A nanobody against a Desulfitobacterium DUF370 protein

The target is a DUF370 domain-containing protein from Desulfitobacterium, and the sequence used may be a single domain of it. The site spans helices, strands and loops, offering a mixture of hydrophobic side chains, charged groups and exposed backbone.

Target sequence: MFLHLGGDFLVNQQKVIAILDLETAMKNSTSENYLNSMKVNEKVRYISEIGKEKSLIITTEGNYLSPISSTTLLKRSLSIEEQINEN

Starting nanobody (VHH): QVQLQESGGGLVQAGGSLRLSCAVSGSILPIAKADWYRQAPGKQRELVASLFSGRFTFYADSVKGRFTITRDNAKNTVYLQMNSLKPEDTAVYYCHAVFADPETREIGPDYWGQGTQVTVSS

Predicted starting complex, target first:
């Protein structure tokens, strides 16, 4: 099942490892160290314009910077499984 | 050719201030992340300050409250304001920028400046 990250980006929800709020992540030293190392070892894609990102989505196949809040993405991921049975 | 040119380094007394500048030329791509690193003799290079997405700042604990990273998009220049300088801040300071590629939608190409010496005397 796919989680919509904004624009025309969909990711397999089962491959999502974490959804981080960027503002909070940049204040946490552990998350901050991970973010600073990402550019060296991993591909990072951005979905909207640089400067509009709100969340970082970590997956087994790559990372995404989304303009959609981490709270909204989490709610989407939880309700996608339920909404499949309704539609 | 992308080039990062640092300026503003020099000799300053402890307690003083300096503003480092990093002029970015040769690219029309947006800057996704701008960083200042420093390296003292015999030590590993360390991240001092970072400006991610033009909005989110990070500072090493050793400089919090004393250093401020900013960016002027019109001048395509990144700054490091350094206040209340200590002898421990003596190092070569390097500008680092990571760009976004709109064709691939990836954050990837990064470039380093050549460094500027900051020396803080007691």
């Amino acid at each position: 099942m796919f989680l919509h990250l904004g624009g025309d980006f969909l990711v397999n929800q089962q491959k999502v490892i974490a959804i981080l709020d960027l503002e909070t992540a940049m204040k946490n030293s552990t998350s901050e160290n991970y973010l600073n190392s990402m550019k060296v070892n991993e591909k990072v894609r951005y979905i909207s314009e640089i400067g509009k990102e709100k969340s970082l989505i970590i997956t087994t196949e790559g990372n995404y910077l989304s303009p959609i809040s981490s709270t909204t993405l989490l709610k989407r991921s939880l309700s996608i499984e339920e909404q499949i049975n309704e539609n | 050719q992308v080039q990062l040119q640092e300026s503003g380094g020099g000799l300053v007394q402890a307690g003083g201030s300096l503003r480092l500048s990093c002029a970015v030329s040769g690219s029309i791509l947006p800057i996704a992340k701008a960083d200042w690193y420093r390296q003292a003799p015999g030590k590993q290079r360390e991240l001092v300050a970072s400006l991610f997405s033009g909005r989110f700042t990070f500072y090493a604990d050793s400089v919090k409250g004393r250093f401020t990273i900013t960016r002027d998009n019109a001048k395509n220049t990144v700054y490091l304001q350094m206040n209340s300088l200590k002898p421990e801040d003596t190092a070569v300071y390097y500008c680092h920028a990571v760009f976004a590629d709109p064709e691939t939608r990836e954050i990837g190409p990064d470039y380093w400046g050549q460094g500027t010496q900051v020396t803080v005397s007691s």

Residues are numbered sequentially along each chain, not by an antibody scheme. All structures and effects described here are computed predictions, untested by experiment.

At the start, the binder's CDR2 loop lies against target Leu22, Met26 and Leu65 and reaches the target loop at Gly51 and Glu53. CDR3 runs along the target strand carrying Val44 and Tyr46. Each step modifies the best design so far and is compared with it.

The first step combines A32S in CDR1 with R55G in CDR2, and predicted affinity falls sharply. Binder Ala32 only grazes target Ile50, whereas Arg55 hydrogen-bonds to the backbone of target Gly51 and Glu53 and forms a salt bridge with the latter. The variant cannot be placed reliably on the target. Glycine may both remove contacts and loosen the loop, but the two changes cannot be separated, and neither is kept.

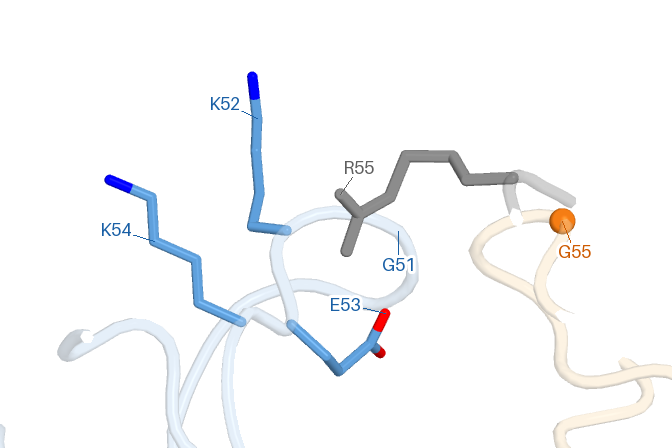
R55G near target Gly51 and Glu53, with the old side chain in gray, the new residue in orange and target residues in blue. Each close-up shows one of several predicted models, with close polar atoms joined by dashes; the text follows the consensus of the predictions, so the two can differ.

With I31M in CDR1 and F52Y in CDR2, predicted affinity is about the same. Binder Ile31 brushes target Ile50, and methionine finds no lasting partner. Phe52 rests on target Leu65, while tyrosine lies against target Met26 and Glu53 and hydrogen-bonds to the glutamate. This may be an even exchange of contacts, and the starting design stays.

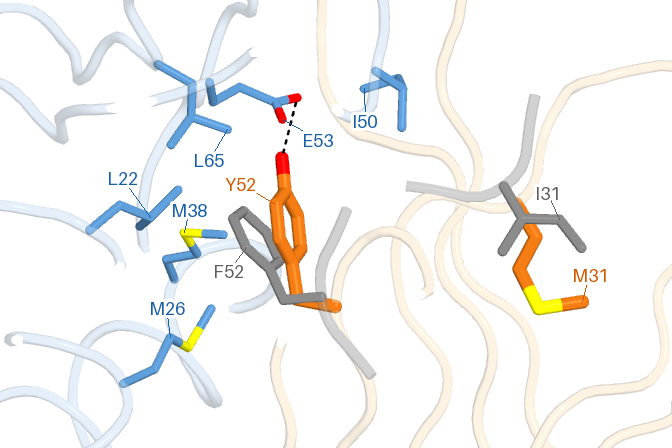
F52Y and I31M with target Met26, Ile50, Glu53 and Leu65.

F56Y, in CDR2, also leaves predicted affinity essentially unchanged. Either ring covers the target's helical residues Leu22, Glu23 and Met26, and the hydroxyl adds a hydrogen bond to the backbone of target Glu53. An interface hydrogen bond often just replaces one to water, which may explain the lack of gain. Phenylalanine is retained.

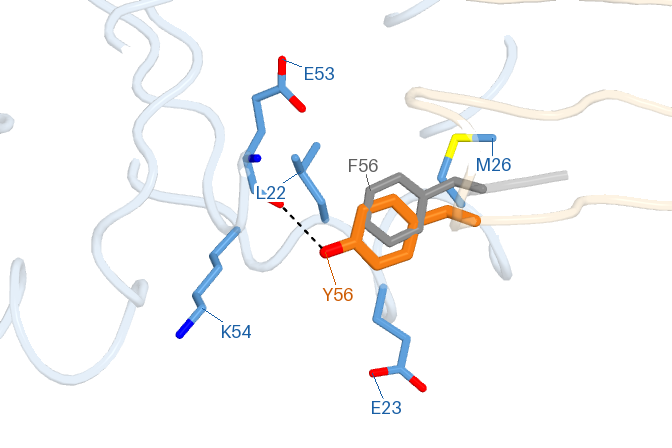
F56Y beside target Leu22, Glu23, Met26 and Glu53.

K33S, in CDR1, is predicted to bind far better. Binder Lys33 makes only glancing contact with target Asn36 and Lys39. Serine sits against that target lysine and hydrogen-bonds to it, and binder Ser50 now bonds to it as well. Removing a long, positive side chain probably relieves repulsion and lets the target's amino group settle among small polar residues. K33S is carried forward.

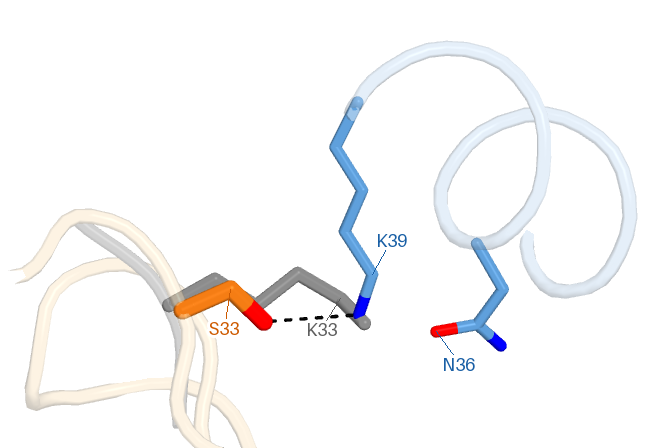
K33S with target Asn36 and Lys39.

After A100V in CDR3, predicted affinity holds roughly level. Alanine and valine both lie against target Tyr46 and Ile50, while contacts elsewhere are both gained and lost. The position seems to have room for a branched side chain without rewarding it, so alanine stays.

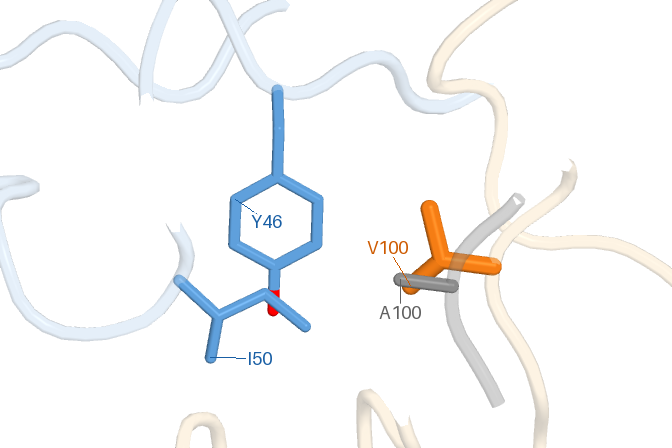
A100V next to target Tyr46 and Ile50.

Predicted affinity decreases with F58K in CDR2. Binder Phe58 leans on target Glu32, and lysine keeps that contact and adds a salt bridge. Elsewhere, binder Leu47 loses its packing with target Asn36, as does binder Pro30 with target Ile50. A flexible charged chain, costly to strip of water, may be a poor substitute for a rigid ring even beside an opposite charge. The change is dropped.

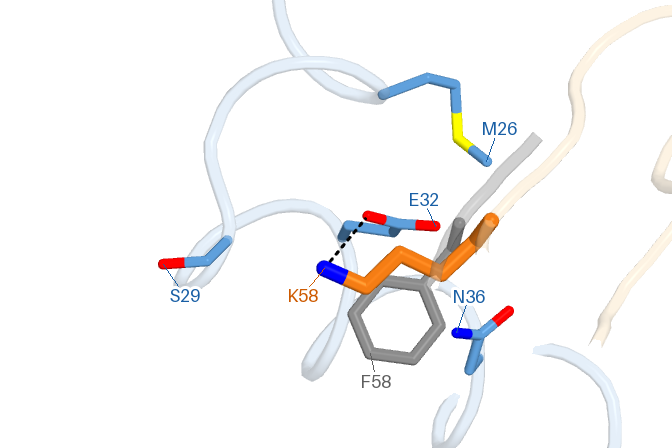
F58K among target Met26, Ser29, Glu32 and Asn36.

The CDR3 pair D101E and P102S lowers predicted affinity. The backbone of binder Asp101 hydrogen-bonds to target Tyr46, which Pro102 lightly touches, but neither replacement holds a contact. Binder Ala100 also parts from target Ile50. A longer acid or the loss of proline's rigidity could reshape this turn, and neither change is kept.

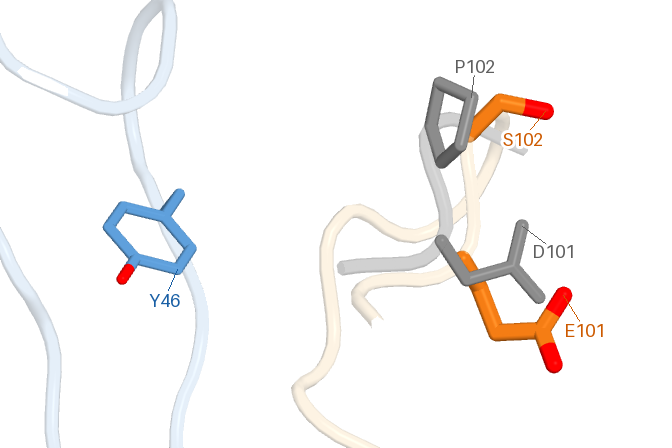
D101E and P102S near target Tyr46.

S53R, in CDR2, is predicted to bind worse. Binder Ser53 hydrogen-bonds to target Glu53 and the backbone of target Gly51. Arginine reaches further, spreading over target Tyr46, Ile50 and Leu65 and forming a salt bridge with Glu53. However, binder Pro30 and Ala100 both lose their hold on target Ile50. The large side chain appears to make its contacts at its neighbors' expense, and serine remains.

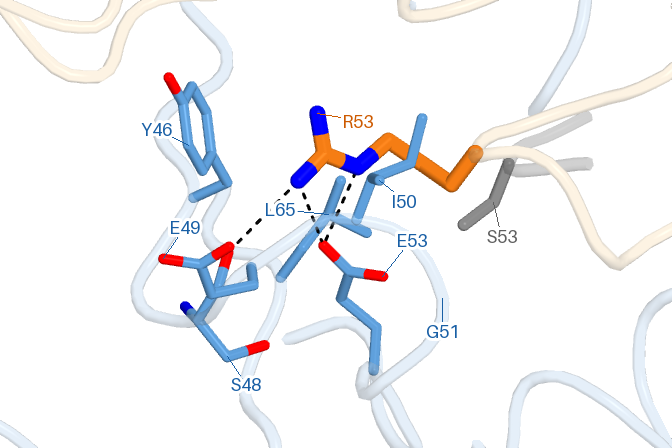
S53R with target Tyr46, Ile50, Gly51, Glu53 and Leu65.

With R105P in CDR3, predicted affinity is much lower. Binder Arg105 pairs backbone to backbone with target Tyr46 and also hydrogen-bonds to the target main chain from Tyr46 to Ser48. No dependable binding arrangement emerges for the variant. Proline lacks both the backbone NH and arginine's side-chain donors, and it fits poorly in a paired strand, any of which could contribute. The change is discarded.

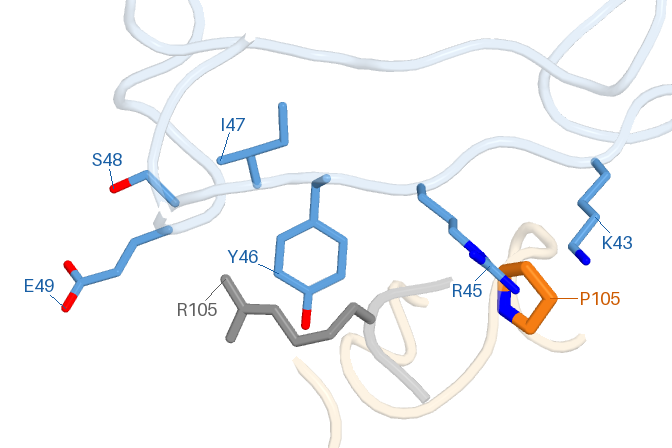
R105P, overlaid on the earlier design's pose, beside target Arg45, Tyr46, Ile47 and Ser48.

Combining R55T in CDR2 with P102V in CDR3 makes little difference to predicted affinity. Threonine gives up the arginine's hydrogen bonds to the backbone of target Gly51 and Glu53, and valine, like proline, only skims target Tyr46. Binder Phe52 and Val98 gain packing against target Lys39, which may compensate. The arginine's contacts thus seem dispensable in this combination, but the pair is not adopted.

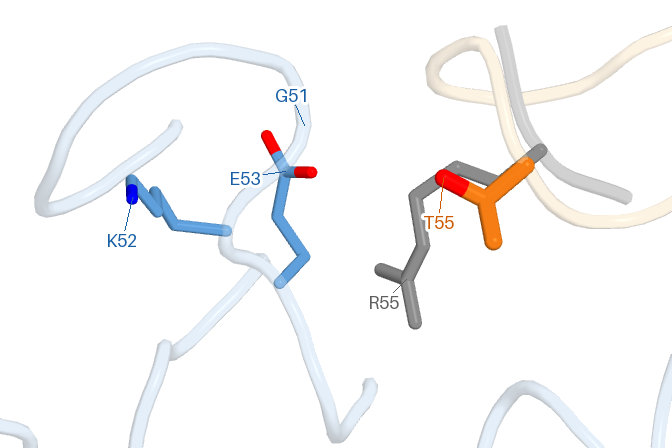
R55T near target Gly51, Lys52 and Glu53.

At the same positions, R55F with P102A makes predicted affinity fall steeply. Phenylalanine still lies against target Gly51 but loses the arginine's hydrogen bonds, while the backbone of binder Ala102 gains a bond to target Tyr46. Since the threonine variant loses the same bonds without penalty, the contacts do not explain the fall. A bulky ring may be unsuited to this polar loop, or alanine may alter CDR3. Both are dropped.

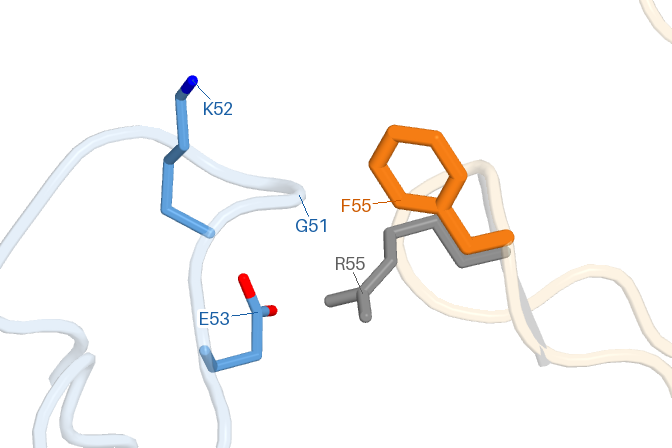
R55F beside target Gly51, Lys52 and Glu53.

Predicted affinity scarcely moves with E106N in CDR3. Binder Glu106 lies along target Lys43 and Arg45 and forms a salt bridge with the arginine, whereas asparagine makes only faint contact with the strand. The ion pair apparently contributes little, or new packing by binder Phe52 on target Leu22 and Lys39 offsets its loss. Glutamate stays.

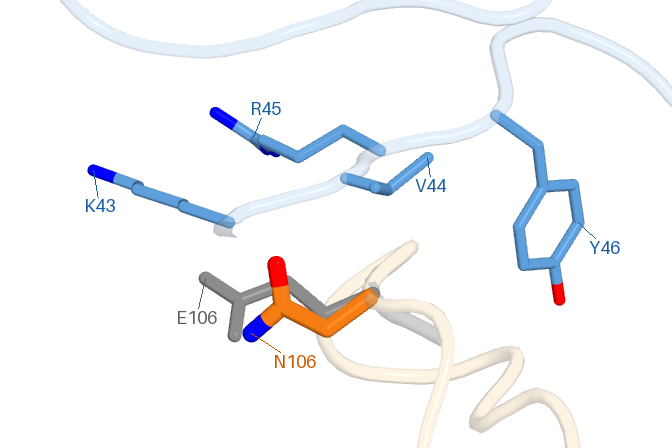
E106N with target Lys43, Val44, Arg45 and Tyr46.

When I28T in CDR1 is joined by R55K in CDR2, predicted affinity rises. Neither residue at binder position 28 keeps contact with the target. Lys55 preserves the hydrogen bonds to the backbone of target Gly51 and Glu53, though it no longer packs against the glycine. Binder Tyr37 gains a hydrogen bond to target Asn36, and Phe52 gains packing with target Leu22 and Lys39. Those gains also accompany E106N without benefit, so they do not fully explain the rise. Neither change can be credited alone, and both are carried forward with K33S.

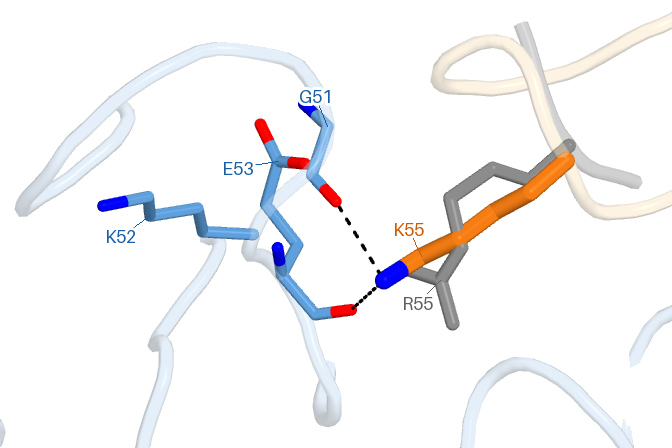
R55K next to target Gly51, Lys52 and Glu53.

D101Y, in CDR3, gives lower predicted affinity. The hydrogen bond from the backbone of binder Asp101 to target Tyr46 gives way to a marginal touch. The earlier variant containing glutamate here also loses this bond, suggesting that the short aspartate helps hold the turn in shape. Aspartate is retained.

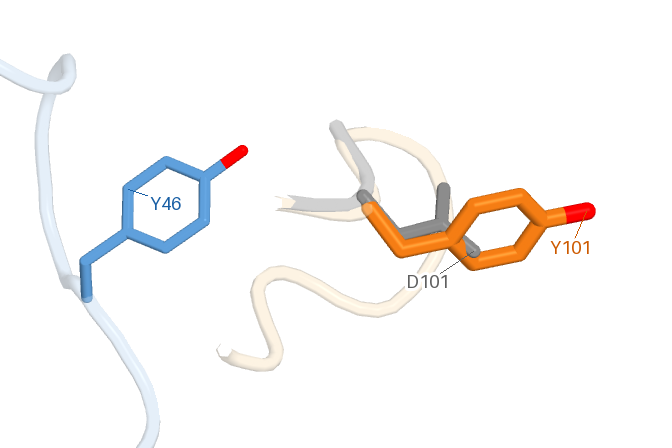
D101Y beside target Tyr46.

The CDR3 change R105G is predicted to bind far worse. In the best design so far, Arg105 bonds to the backbone of target Tyr46 and Ile47, but with glycine the binder's placement becomes uncertain. Glycine has a backbone NH, so a missing NH cannot explain both this result and that of proline. Both remove the arginine side chain and tend to destabilize strands, which are likelier shared causes. Arginine stays.

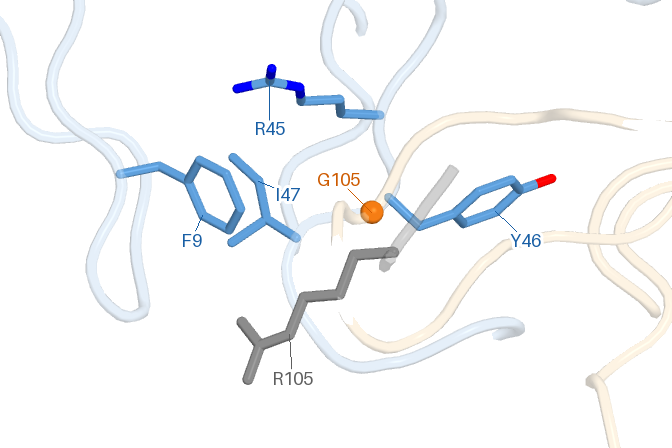
R105G with target Phe9, Arg45, Tyr46 and Ile47.

With D35E in CDR1, predicted affinity decreases. Either acid forms a salt bridge with target Lys39, but with glutamate, binder Ser50 loses its hydrogen bond to that lysine and binder Val98 loses its packing against it. The extra methylene probably shifts the lysine away from its other partners, so matching the charge is not enough. The change is not kept.

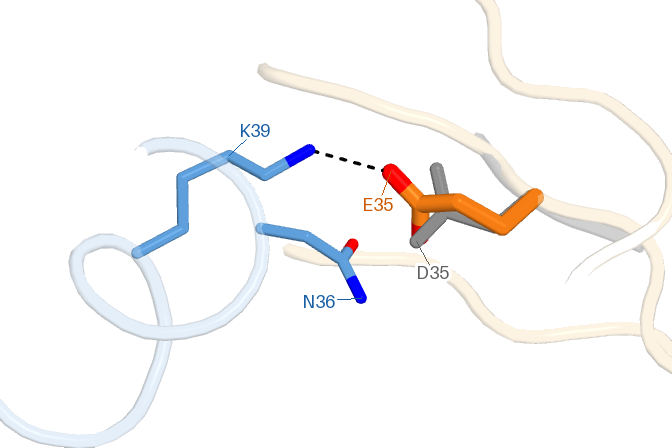
D35E near target Asn36 and Lys39.

The best design overall carries I28T, K33S and R55K. Its predicted affinity is much higher than that of the starting nanobody, although confidence in the modelled interface is only moderate.

Final sequence: QVQLQESGGGLVQAGGSLRLSCAVSGSTLPIASADWYRQAPGKQRELVASLFSGKFTFYADSVKGRFTITRDNAKNTVYLQMNSLKPEDTAVYYCHAVFADPETREIGPDYWGQGTQVTVSS

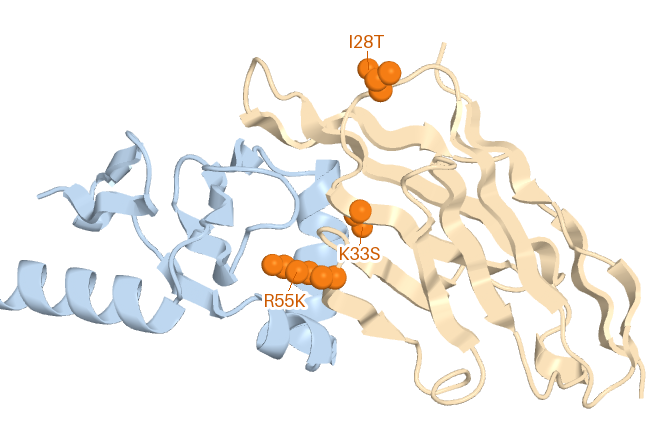
The whole final complex, with the target in pale blue, the binder in pale orange and the side chains changed by I28T, K33S and R55K as orange spheres.

The predictions favor a binder that gives target Lys39 a closely fitted polar setting. Binder Ser33 and Ser50 supply hydrogen bonds, Asp35 supplies the opposite charge, and Phe52 and Val98 flank the lysine. A small polar residue in place of lysine at binder position 33 brings the largest predicted gain, and the shorter acid is preferred at 35.

Along the target strand, the models favor backbone pairing of binder Arg105 with target Tyr46 and of binder Ile107 with target Val44, supported by aspartate at 101. Proline and glycine at 105 are to be avoided. There is more freedom at binder position 100, which accepts alanine or valine, and at 106, which accepts glutamate or asparagine.

In CDR2, the favored design has aromatic rings at 52, 56 and 58 against the target helices, and a small serine at 53. Lysine at 55 fares best, and glycine and phenylalanine worst, though each is seen only alongside another change. Long positive side chains at 53 and 58 are best avoided: both form new salt bridges, yet packing is lost elsewhere and predicted affinity falls.